# Tuning a nanobody against a cyanobacterial DUF2442 protein

The target is a DUF2442 domain-containing protein from Synechococcaceae, possibly just one domain of it.

Target sequence: MPLQLTALHLLEGTQIQVMFNDGRCAAVDLAPLLNGPVFRELQHPDAFRGCRLDPDLGTVVWPNGADLAPEAIYFQAFRDDPSLTQLFERWGYLPAGSTSATQR

Starting nanobody: QVQLQESGGGLVQPGGSLRLSCAASGTLSDIDLMGWYRQAPGKERELVASIDIDGGANYAESVEGRFTISRDNVKNTLYLQMNSLKPEDTAMYYCRDLIRGSWGQGTQVTVSS

Predicted structure:
């Protein structure tokens, strides 16, 4: 089953509360995903808060047509979960043979 | 929204060099966190190198010191310079946009004696 977001609520700043179709939920800060030129204008609060959950794409979209991979959001939400390290390696968000380098 | 096309693969002798390119196109073609992956026959696709928007790079241990990832943000193009190539580097090489999840169609690299 492809990963999808099933719920989205705006929090403060660039944080969102999300639920995934695997039943997990988290508060996640999207700022690390918004650094590139595609997303630069979305750092402005009014632009960021224009996002919505697109039920066909199963992810967050903005009016300018930008979207995020559900896997990128999942990685941001759960990057410190050691049970998911091999998944994130396979997806390409962690190098092969990774372990949590520093607990925070 | 983004389309990725790899090029620059080919047949090379051990010790040789190749430079792969990945051109991004489409409506929102600017690139952010990008990676090169490879898949040898019968193996899972593995990360080779990644690079962030600021040029911070990370490499698989198997290619450390031999491969260099780079980017041209004006051309929206990702590069992989591959030096000191070995037969075990033989694989289909793919680029990926890790933020949006897009994959290229791949370019074949074959290192044969």
């Amino acid at each position: 089953m492809p990963l999808q977001l099933t719920a989205l609520h705006l929090l403060e700043g660039t944080q969102i509360q999300v639920m995934f179709n695997d039943g997990r939920c988290a508060a996640v800060d999207l700022a690390p995903l918004l650094n590139g030129p595609v997303f630069r204008e979305l750092q402005h609060p009014d632009a960021f808060r224009g996002c919505r959950l697109d039920p066909d794409l199963g992810t967050v979209v903005w009016p300018n047509g930008a979207d995020l991979a559900p896997e990128a959001i999942y990685f941001q939400a759960f990057r410190d979960d050691p049970s998911l390290t091999q998944l994130f390696e396979r997806w390409g968000y962690l190098p092969a043979g990774s372990t949590s380098a520093t607990q925070r | 929204q983004v389309q990725l096309q790899e090029s620059g693969g080919g047949l090379v002798q051990p010790g040789g060099s190749l430079r792969l390119s990945c051109a991004a196109s489409g409506t929102l073609s600017d690139i952010d966190l990008m990676g090169w992956y490879r898949q040898a026959p019968g193996k899972e696709r593995e990360l080779v190198a990644s690079i962030d928007i600021d040029g911070g790079a990370n490499y698989a241990e198997s290619v450390e010191g031999r491969f260099t990832i780079s980017r041209d943000n004006v051309k929206n193009t990702l590069y992989l310079q591959m030096n000191s190539l070995k037969p075990e580097d033989t694989a289909m090489y793919y680029c990926r946009d890790l933020i949006r999840g897009s994959w290229g169609q791949g370019t074949q690299v074959t290192v044969s004696s």

The site combines the target's helical residues L33, F39, P70–A72 and E89–W91 with a short stretch of strand and loops that include G36–V38, N64–A69, G92 and Y93. Numbering is sequential along each chain, with no antibody scheme.

All structures and binding effects here are model predictions, and experiments might disagree. Each variant is made from, and compared with, the parent: the best design so far. Swaps always refer to the nanobody, which starts without a reliable pose or assignable contacts.

## Variant 1

Q: What happens when L28Q makes CDR1 more polar, N58Y adds a ring to CDR2 and I99V shortens a CDR3 side chain?

A: The variant ranks worse. It also lacks a reliable pose, so contacts cannot explain why.

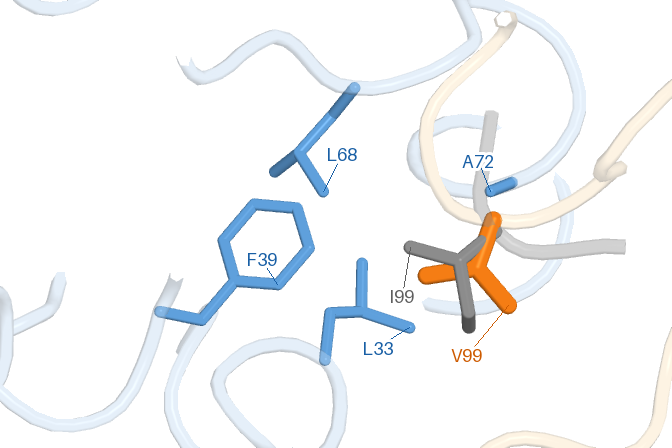
I99V near target L33, F39, L68 and A72, with the old side chain gray, the new one orange and target residues blue. Here and below, any dashes link polar atoms that lie close in one sampled model; only those that persist from model to model count as bonds in the text.

## Variant 2

Q: How do L28H and D30S in CDR1 fare alongside L98P in CDR3, all without known contacts?

A: The predicted effect is negative, and placement stays uncertain. Proline removes a backbone hydrogen-bond donor, but its role cannot be separated here.

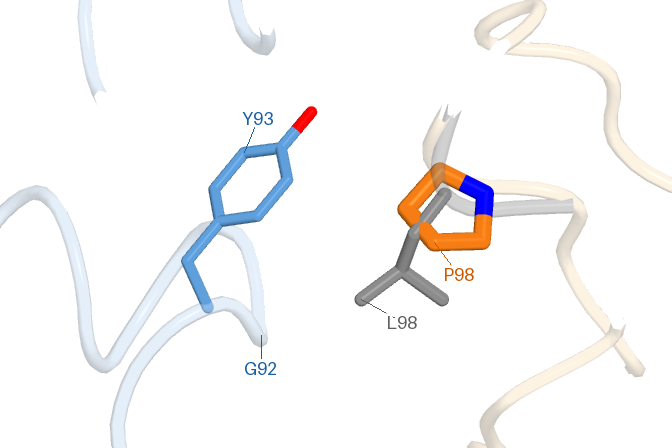
L98P beside target G92 and Y93.

## Variant 3

Q: D32H trades an acid in the unplaced CDR1 for an imidazole ring. What follows?

A: The nanobody is less likely to bind, by the model. No dependable pose offers a reason.

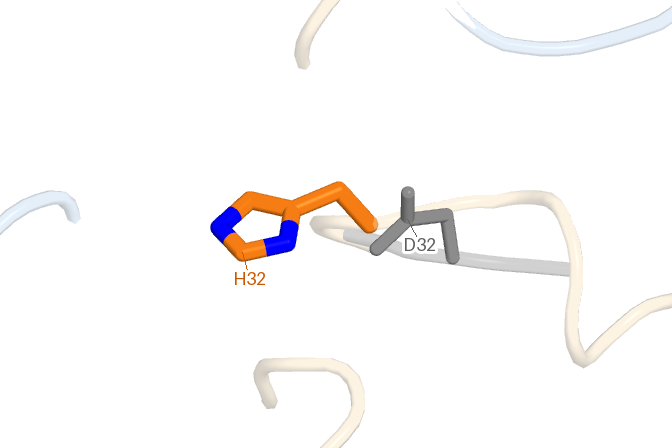
D32H, with the old binder laid onto the new pose and no target residue close enough to draw.

## Variant 4

Q: What about a hydrophobic side chain there, D32L?

A: It ranks worse than the parent and remains unplaced. Two different replacements suggest that simply removing this charge is not enough.

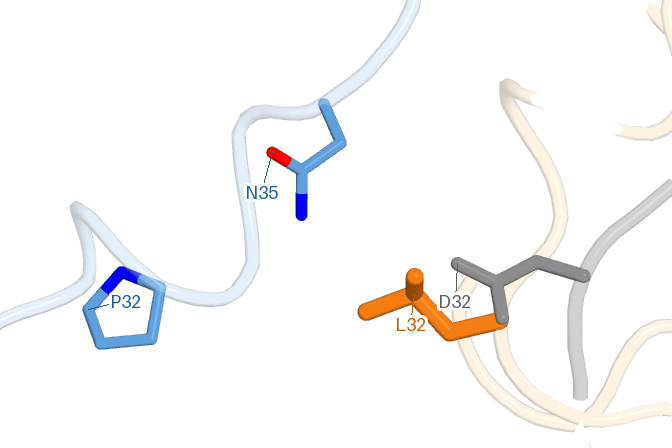
D32L near target P32 and N35, with the old binder laid onto the new pose.

## Variant 5

Q: What if D32L comes with L98V, shortening a CDR3 residue that has no known partner?

A: The modelled interaction gets weaker. The pose is unresolved, leaving valine's own contribution unknown.

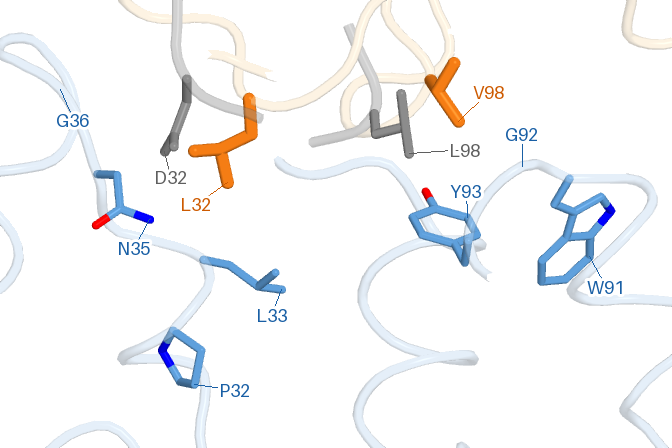
L98V and D32L, with target residues including N35, G92 and Y93.

## Variant 6

Q: L28I shifts a branch point in CDR1, and I99S makes a CDR3 residue small and polar. With no parent contacts to consult, what do you expect?

A: The pair ranks worse. Serine offers less nonpolar surface, though no trustworthy pose links that to the result.

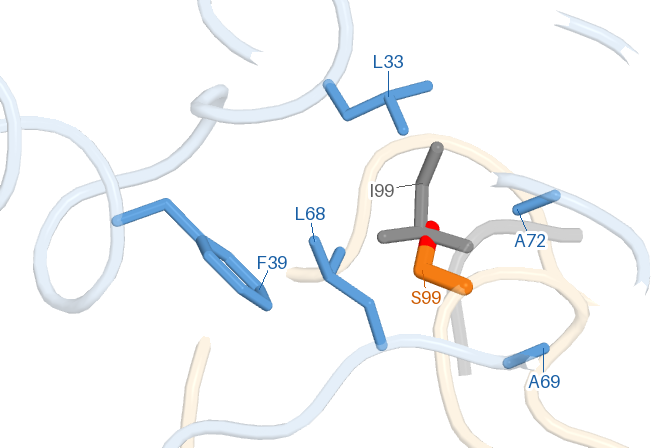
I99S near target L33, F39 and A69.

## Variant 7

Q: How does the unplaced parent respond to D32L together with I99V?

A: Binding becomes less likely, by the model, again without interpretable contacts. D32L already ranks worse alone, so valine need not be responsible.

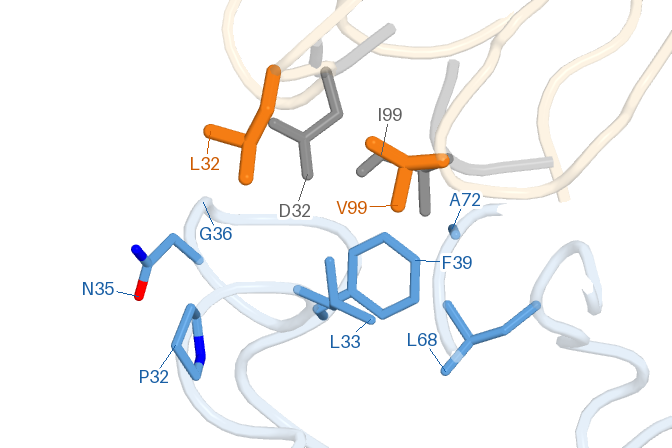
I99V and D32L, with target residues including L33, N35 and F39.

## Variant 8

Q: In CDR2, whose partners are unknown, G56D replaces a flexible glycine with an acid and N58F adds a ring. What is the effect?

A: The predicted effect is negative. Restricting the loop could matter, but the pose is too uncertain to say.

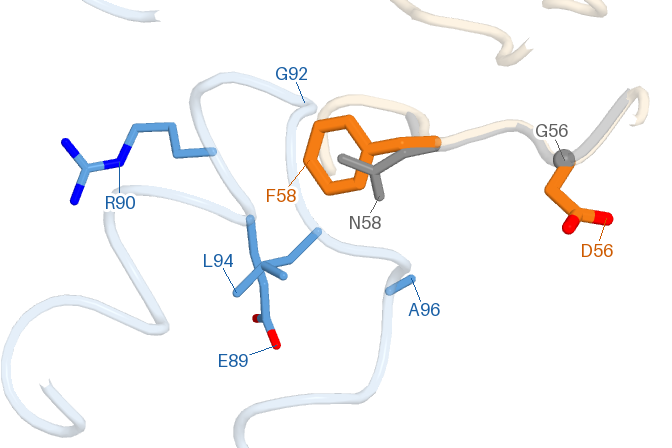
N58F and G56D near target E89, R90 and G92, with the old binder laid onto the new pose.

## Variant 9

Q: Suppose N58F instead accompanies M34I, a branched replacement in CDR1, neither with established contacts. How does that rank?

A: It ranks worse, and no settled interface explains it.

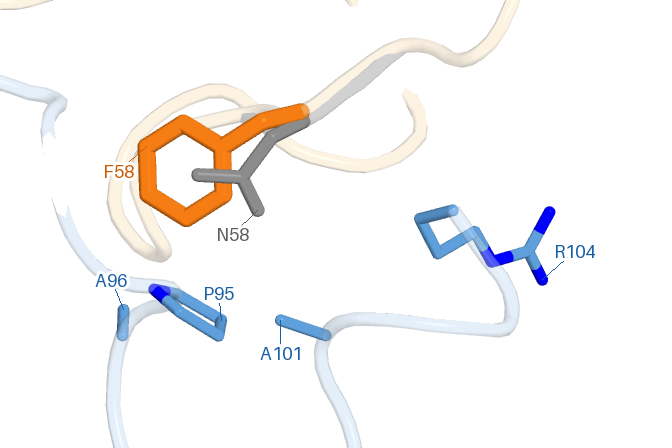
N58F near target P95 and A96, with the old binder laid onto the new pose.

## Variant 10

Q: D32G strips a CDR1 side chain, while R100Y exchanges a CDR3 charge for a ring. Neither old residue has a known partner; what happens?

A: The modelled interaction gets weaker. The nanobody remains unplaced, and the two effects cannot be separated.

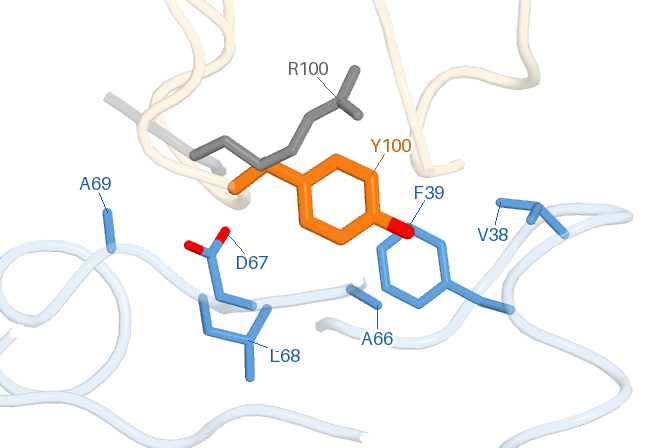
R100Y near target V38, F39 and D67.

## Variant 11

Q: I99Y introduces a ring and R100L removes a charge, at neighbouring CDR3 positions without assigned contacts. How does the pair fare?

A: The modelled interface improves, and this variant becomes the parent. A reliable pose appears: Y99 rests against target L33, A72 and Y93, with a backbone-to-backbone hydrogen bond to A69, while L100 meets target F39. Covering this largely nonpolar patch probably anchors CDR3, although neither swap earns the credit alone.

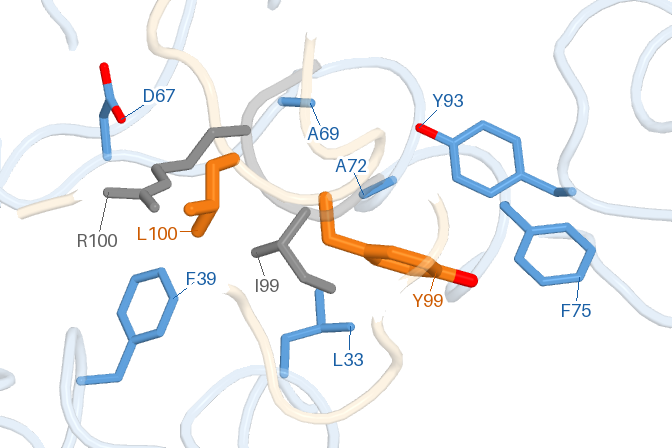
I99Y and R100L among target L33, F39, A69, A72 and Y93.

## Variant 12

Q: The parent's S50 grazes target G92, L100 lies against F39, and G101 hydrogen-bonds through its backbone to D67. What do S50T, L100R and G101R do together?

A: The modelled interaction gets much stronger, and all three swaps carry forward. T50 now packs against target G92, and the restored R100 keeps the F39 contact. R101 retains the D67 bond, adds one to the target's L57 backbone and leans on P70.

Elsewhere, nanobody D30 gains contact with target G36 and a salt bridge to R40, and D32 hydrogen-bonds to N35, while Y99 loses A72. Arginine's reach and threonine's extra methyl plausibly help, but their shares are unknown.

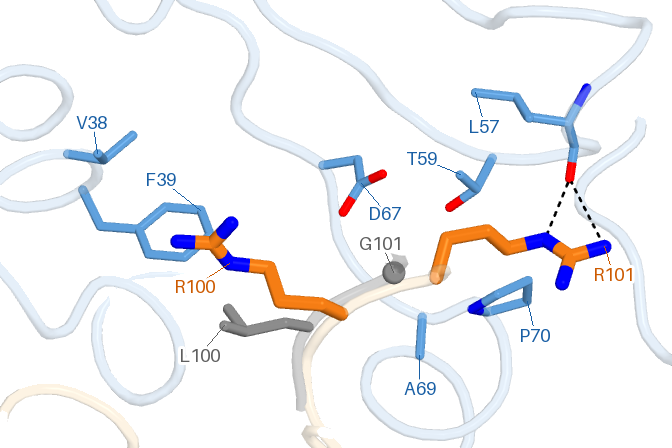
G101R and L100R with target F39, L57, D67 and P70.

## Variant 13

Q: Nanobody R101 engages target L57, D67 and P70. How does the shorter, neutral R101N compare?

A: It ranks worse, so arginine stays. N101 keeps the backbone bond to target D67 and touches T59, D67 and A69, but loses L57 and P70. Nanobody D32 also stops packing against target N35. Asparagine probably cannot reach far enough to replace arginine's hydrogen bond.

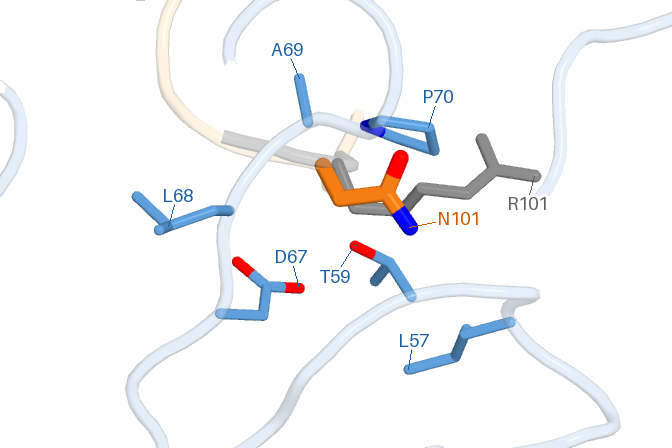
R101N with target L57, T59, D67, A69 and P70.

## Variant 14

Q: The nanobody's own L33, in CDR1, sits against target Y93. What does L33Q do?

A: The modelled interface deteriorates sharply, and the swap is dropped. Q33 only brushes target G92, while nanobody D30 loses G36 and R40, and D32 loses its bond to N35. New contacts from nanobody Y37 to target W91 and Y99 to A72 do not compensate. A polar amide seems a poor substitute for nonpolar packing against the Y93 ring.

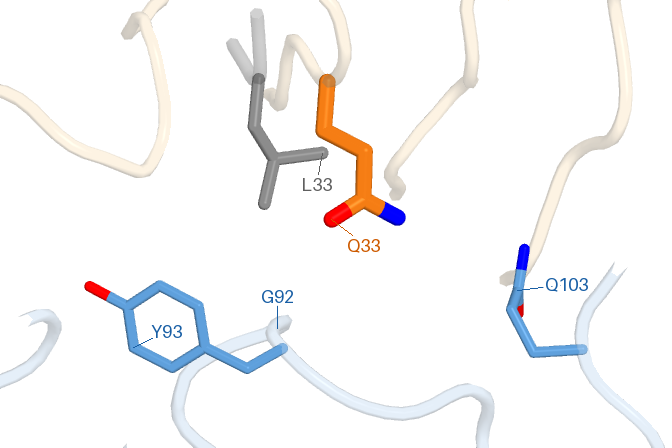
L33Q near target G92 and Y93.

## Variant 15

Q: Nanobody L33 touches target Y93; L98 touches G92 and Y93, with a backbone hydrogen bond to the latter; R101 engages L57, D67 and P70. What follows from L33F, L98Y and R101K?

A: The variant is far less likely to bind, by the model, and the parent stands. No reliable pose survives. Added bulk could crowd target Y93, or lysine could miss arginine's bond, but this combination cannot tell us.

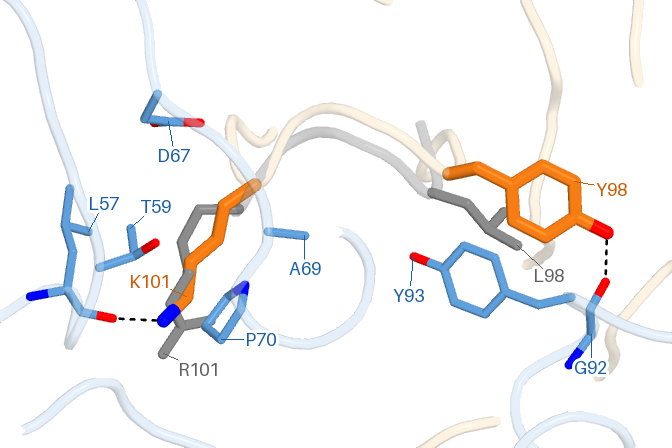
L98Y and R101K with target L57, D67, P70, G92 and Y93.

## Variant 16

Q: Nanobody D30 touches target G36 and P37 and pairs with R40. T50 meets G92, and N58 contacts P95 and hydrogen-bonds to the A96 backbone. How do D30N, T50I and N58D fare?

A: The predicted effect is strongly negative, so none is kept. The pose becomes unreliable. Neutralizing D30 precludes its salt bridge, and aspartate at 58 lacks asparagine's side-chain donor, but either explanation is tentative, and isoleucine's bulk may also matter.

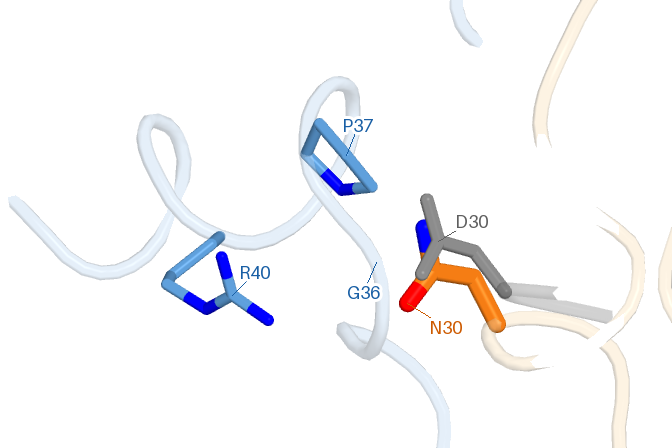
D30N near target G36, P37 and R40.

## Variant 17

Q: Nanobody D32 touches and hydrogen-bonds to target N35, while L98 lies against G92 and Y93. What happens with D32Y and L98W?

A: The variant ranks far worse and is discarded. Its placement is no longer dependable. This is another large ring at 98 accompanying a lost pose, which hints at limited room without isolating the cause.

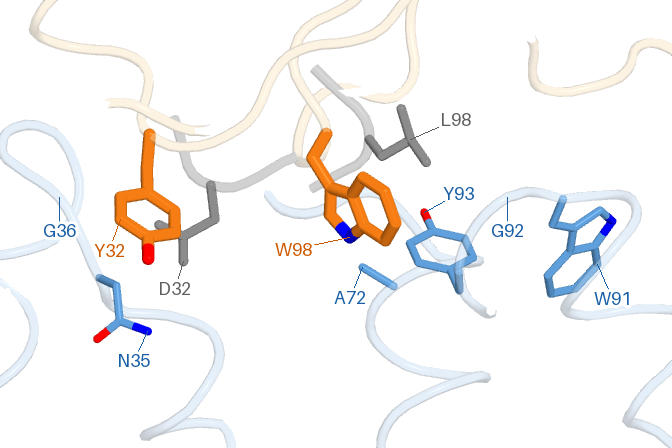
L98W and D32Y with target N35, G36, G92 and Y93.

## Variant 18

Q: With nanobody L33 resting on target Y93, what does L33F do alone?

A: The modelled interface improves greatly, making this the new parent. F33 keeps the Y93 contact, and CDR1's other contacts shift: L28 gains target G65 and A66, and D32 gains P37. D30 loses G36 and its R40 salt bridge, and D32 loses its N35 bond, so those interactions appear dispensable here.

A broad nonpolar ring probably suits Y93 better than leucine or glutamine. The result also points to L98Y, R101K or their combination with F33 as the trouble in variant 15.

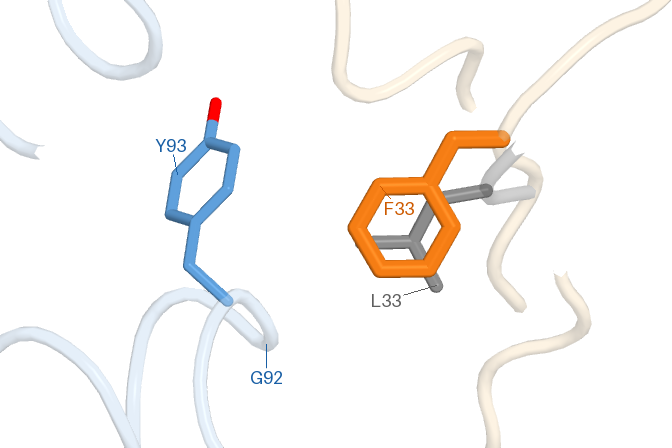
L33F beside target G92 and Y93.

## Variant 19

Q: Nanobody L28 covers target N64, G65 and A66, Y59 has no persistent contact, and R100 lies on V38 and F39. What do L28E, Y59H and R100S produce?

A: The modelled interaction gets much weaker, and the parent is retained. E28 and H59 make no lasting contact, and S100 keeps only target F39. Nanobody D32 and I53 both lose target P37, and R101 loses T59. Reduced packing at 28 and 100 is a likely cause, though no swap is isolated.

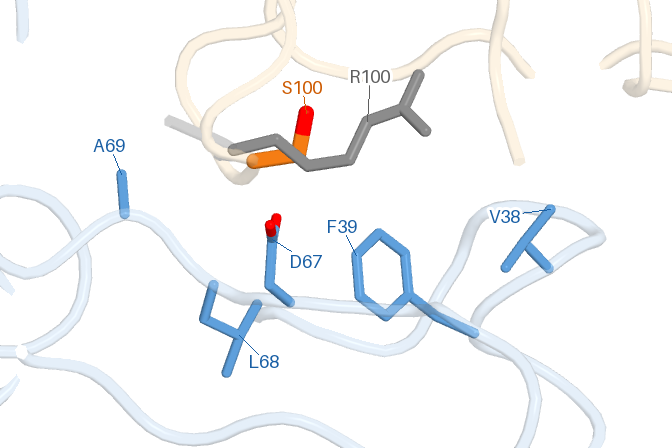
R100S near target V38 and F39.

## The resulting design

Variant 18 is the overall best. Carrying L33F, S50T, I99Y and G101R, it ranks far better than the start and has a confidently predicted interface.

Final sequence: QVQLQESGGGLVQPGGSLRLSCAASGTLSDIDFMGWYRQAPGKERELVATIDIDGGANYAESVEGRFTISRDNVKNTLYLQMNSLKPEDTAMYYCRDLYRRSWGQGTQVTVSS

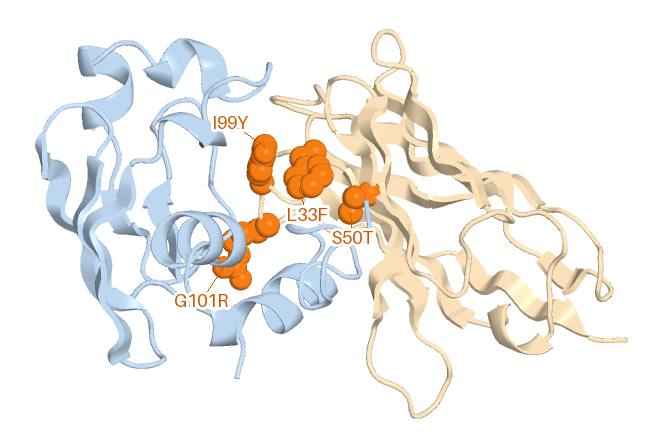
The final complex, with the target pale blue, the binder pale orange and side chains that differ from the start as orange spheres.

## What the predictions favor

CDR3 carries much of the modelled interface. The predictions favor leucine at 98 against target G92 and Y93, tyrosine at 99 against target L33, and a long side chain at 100 over V38 and F39, though these were never tested singly. At 101, arginine outranks asparagine, probably by reaching the target's L57 backbone. Backbone hydrogen bonds to target D67, A69 and Y93 accompany this packing, and the unchanged nanobody R96 forms a salt bridge with target E71.

Around that core, the clearest preference is phenylalanine at nanobody position 33, against target Y93. Leucine at 28 covers the target's N64–A66 loop, threonine at 50 meets G92, and asparagine at 58 meets P95.

The predictions argue against a polar amide at 33 or a shorter side chain at 101. On weaker evidence from combined swaps, they also discourage large rings at 98, an acid at 28 and a small residue at 100.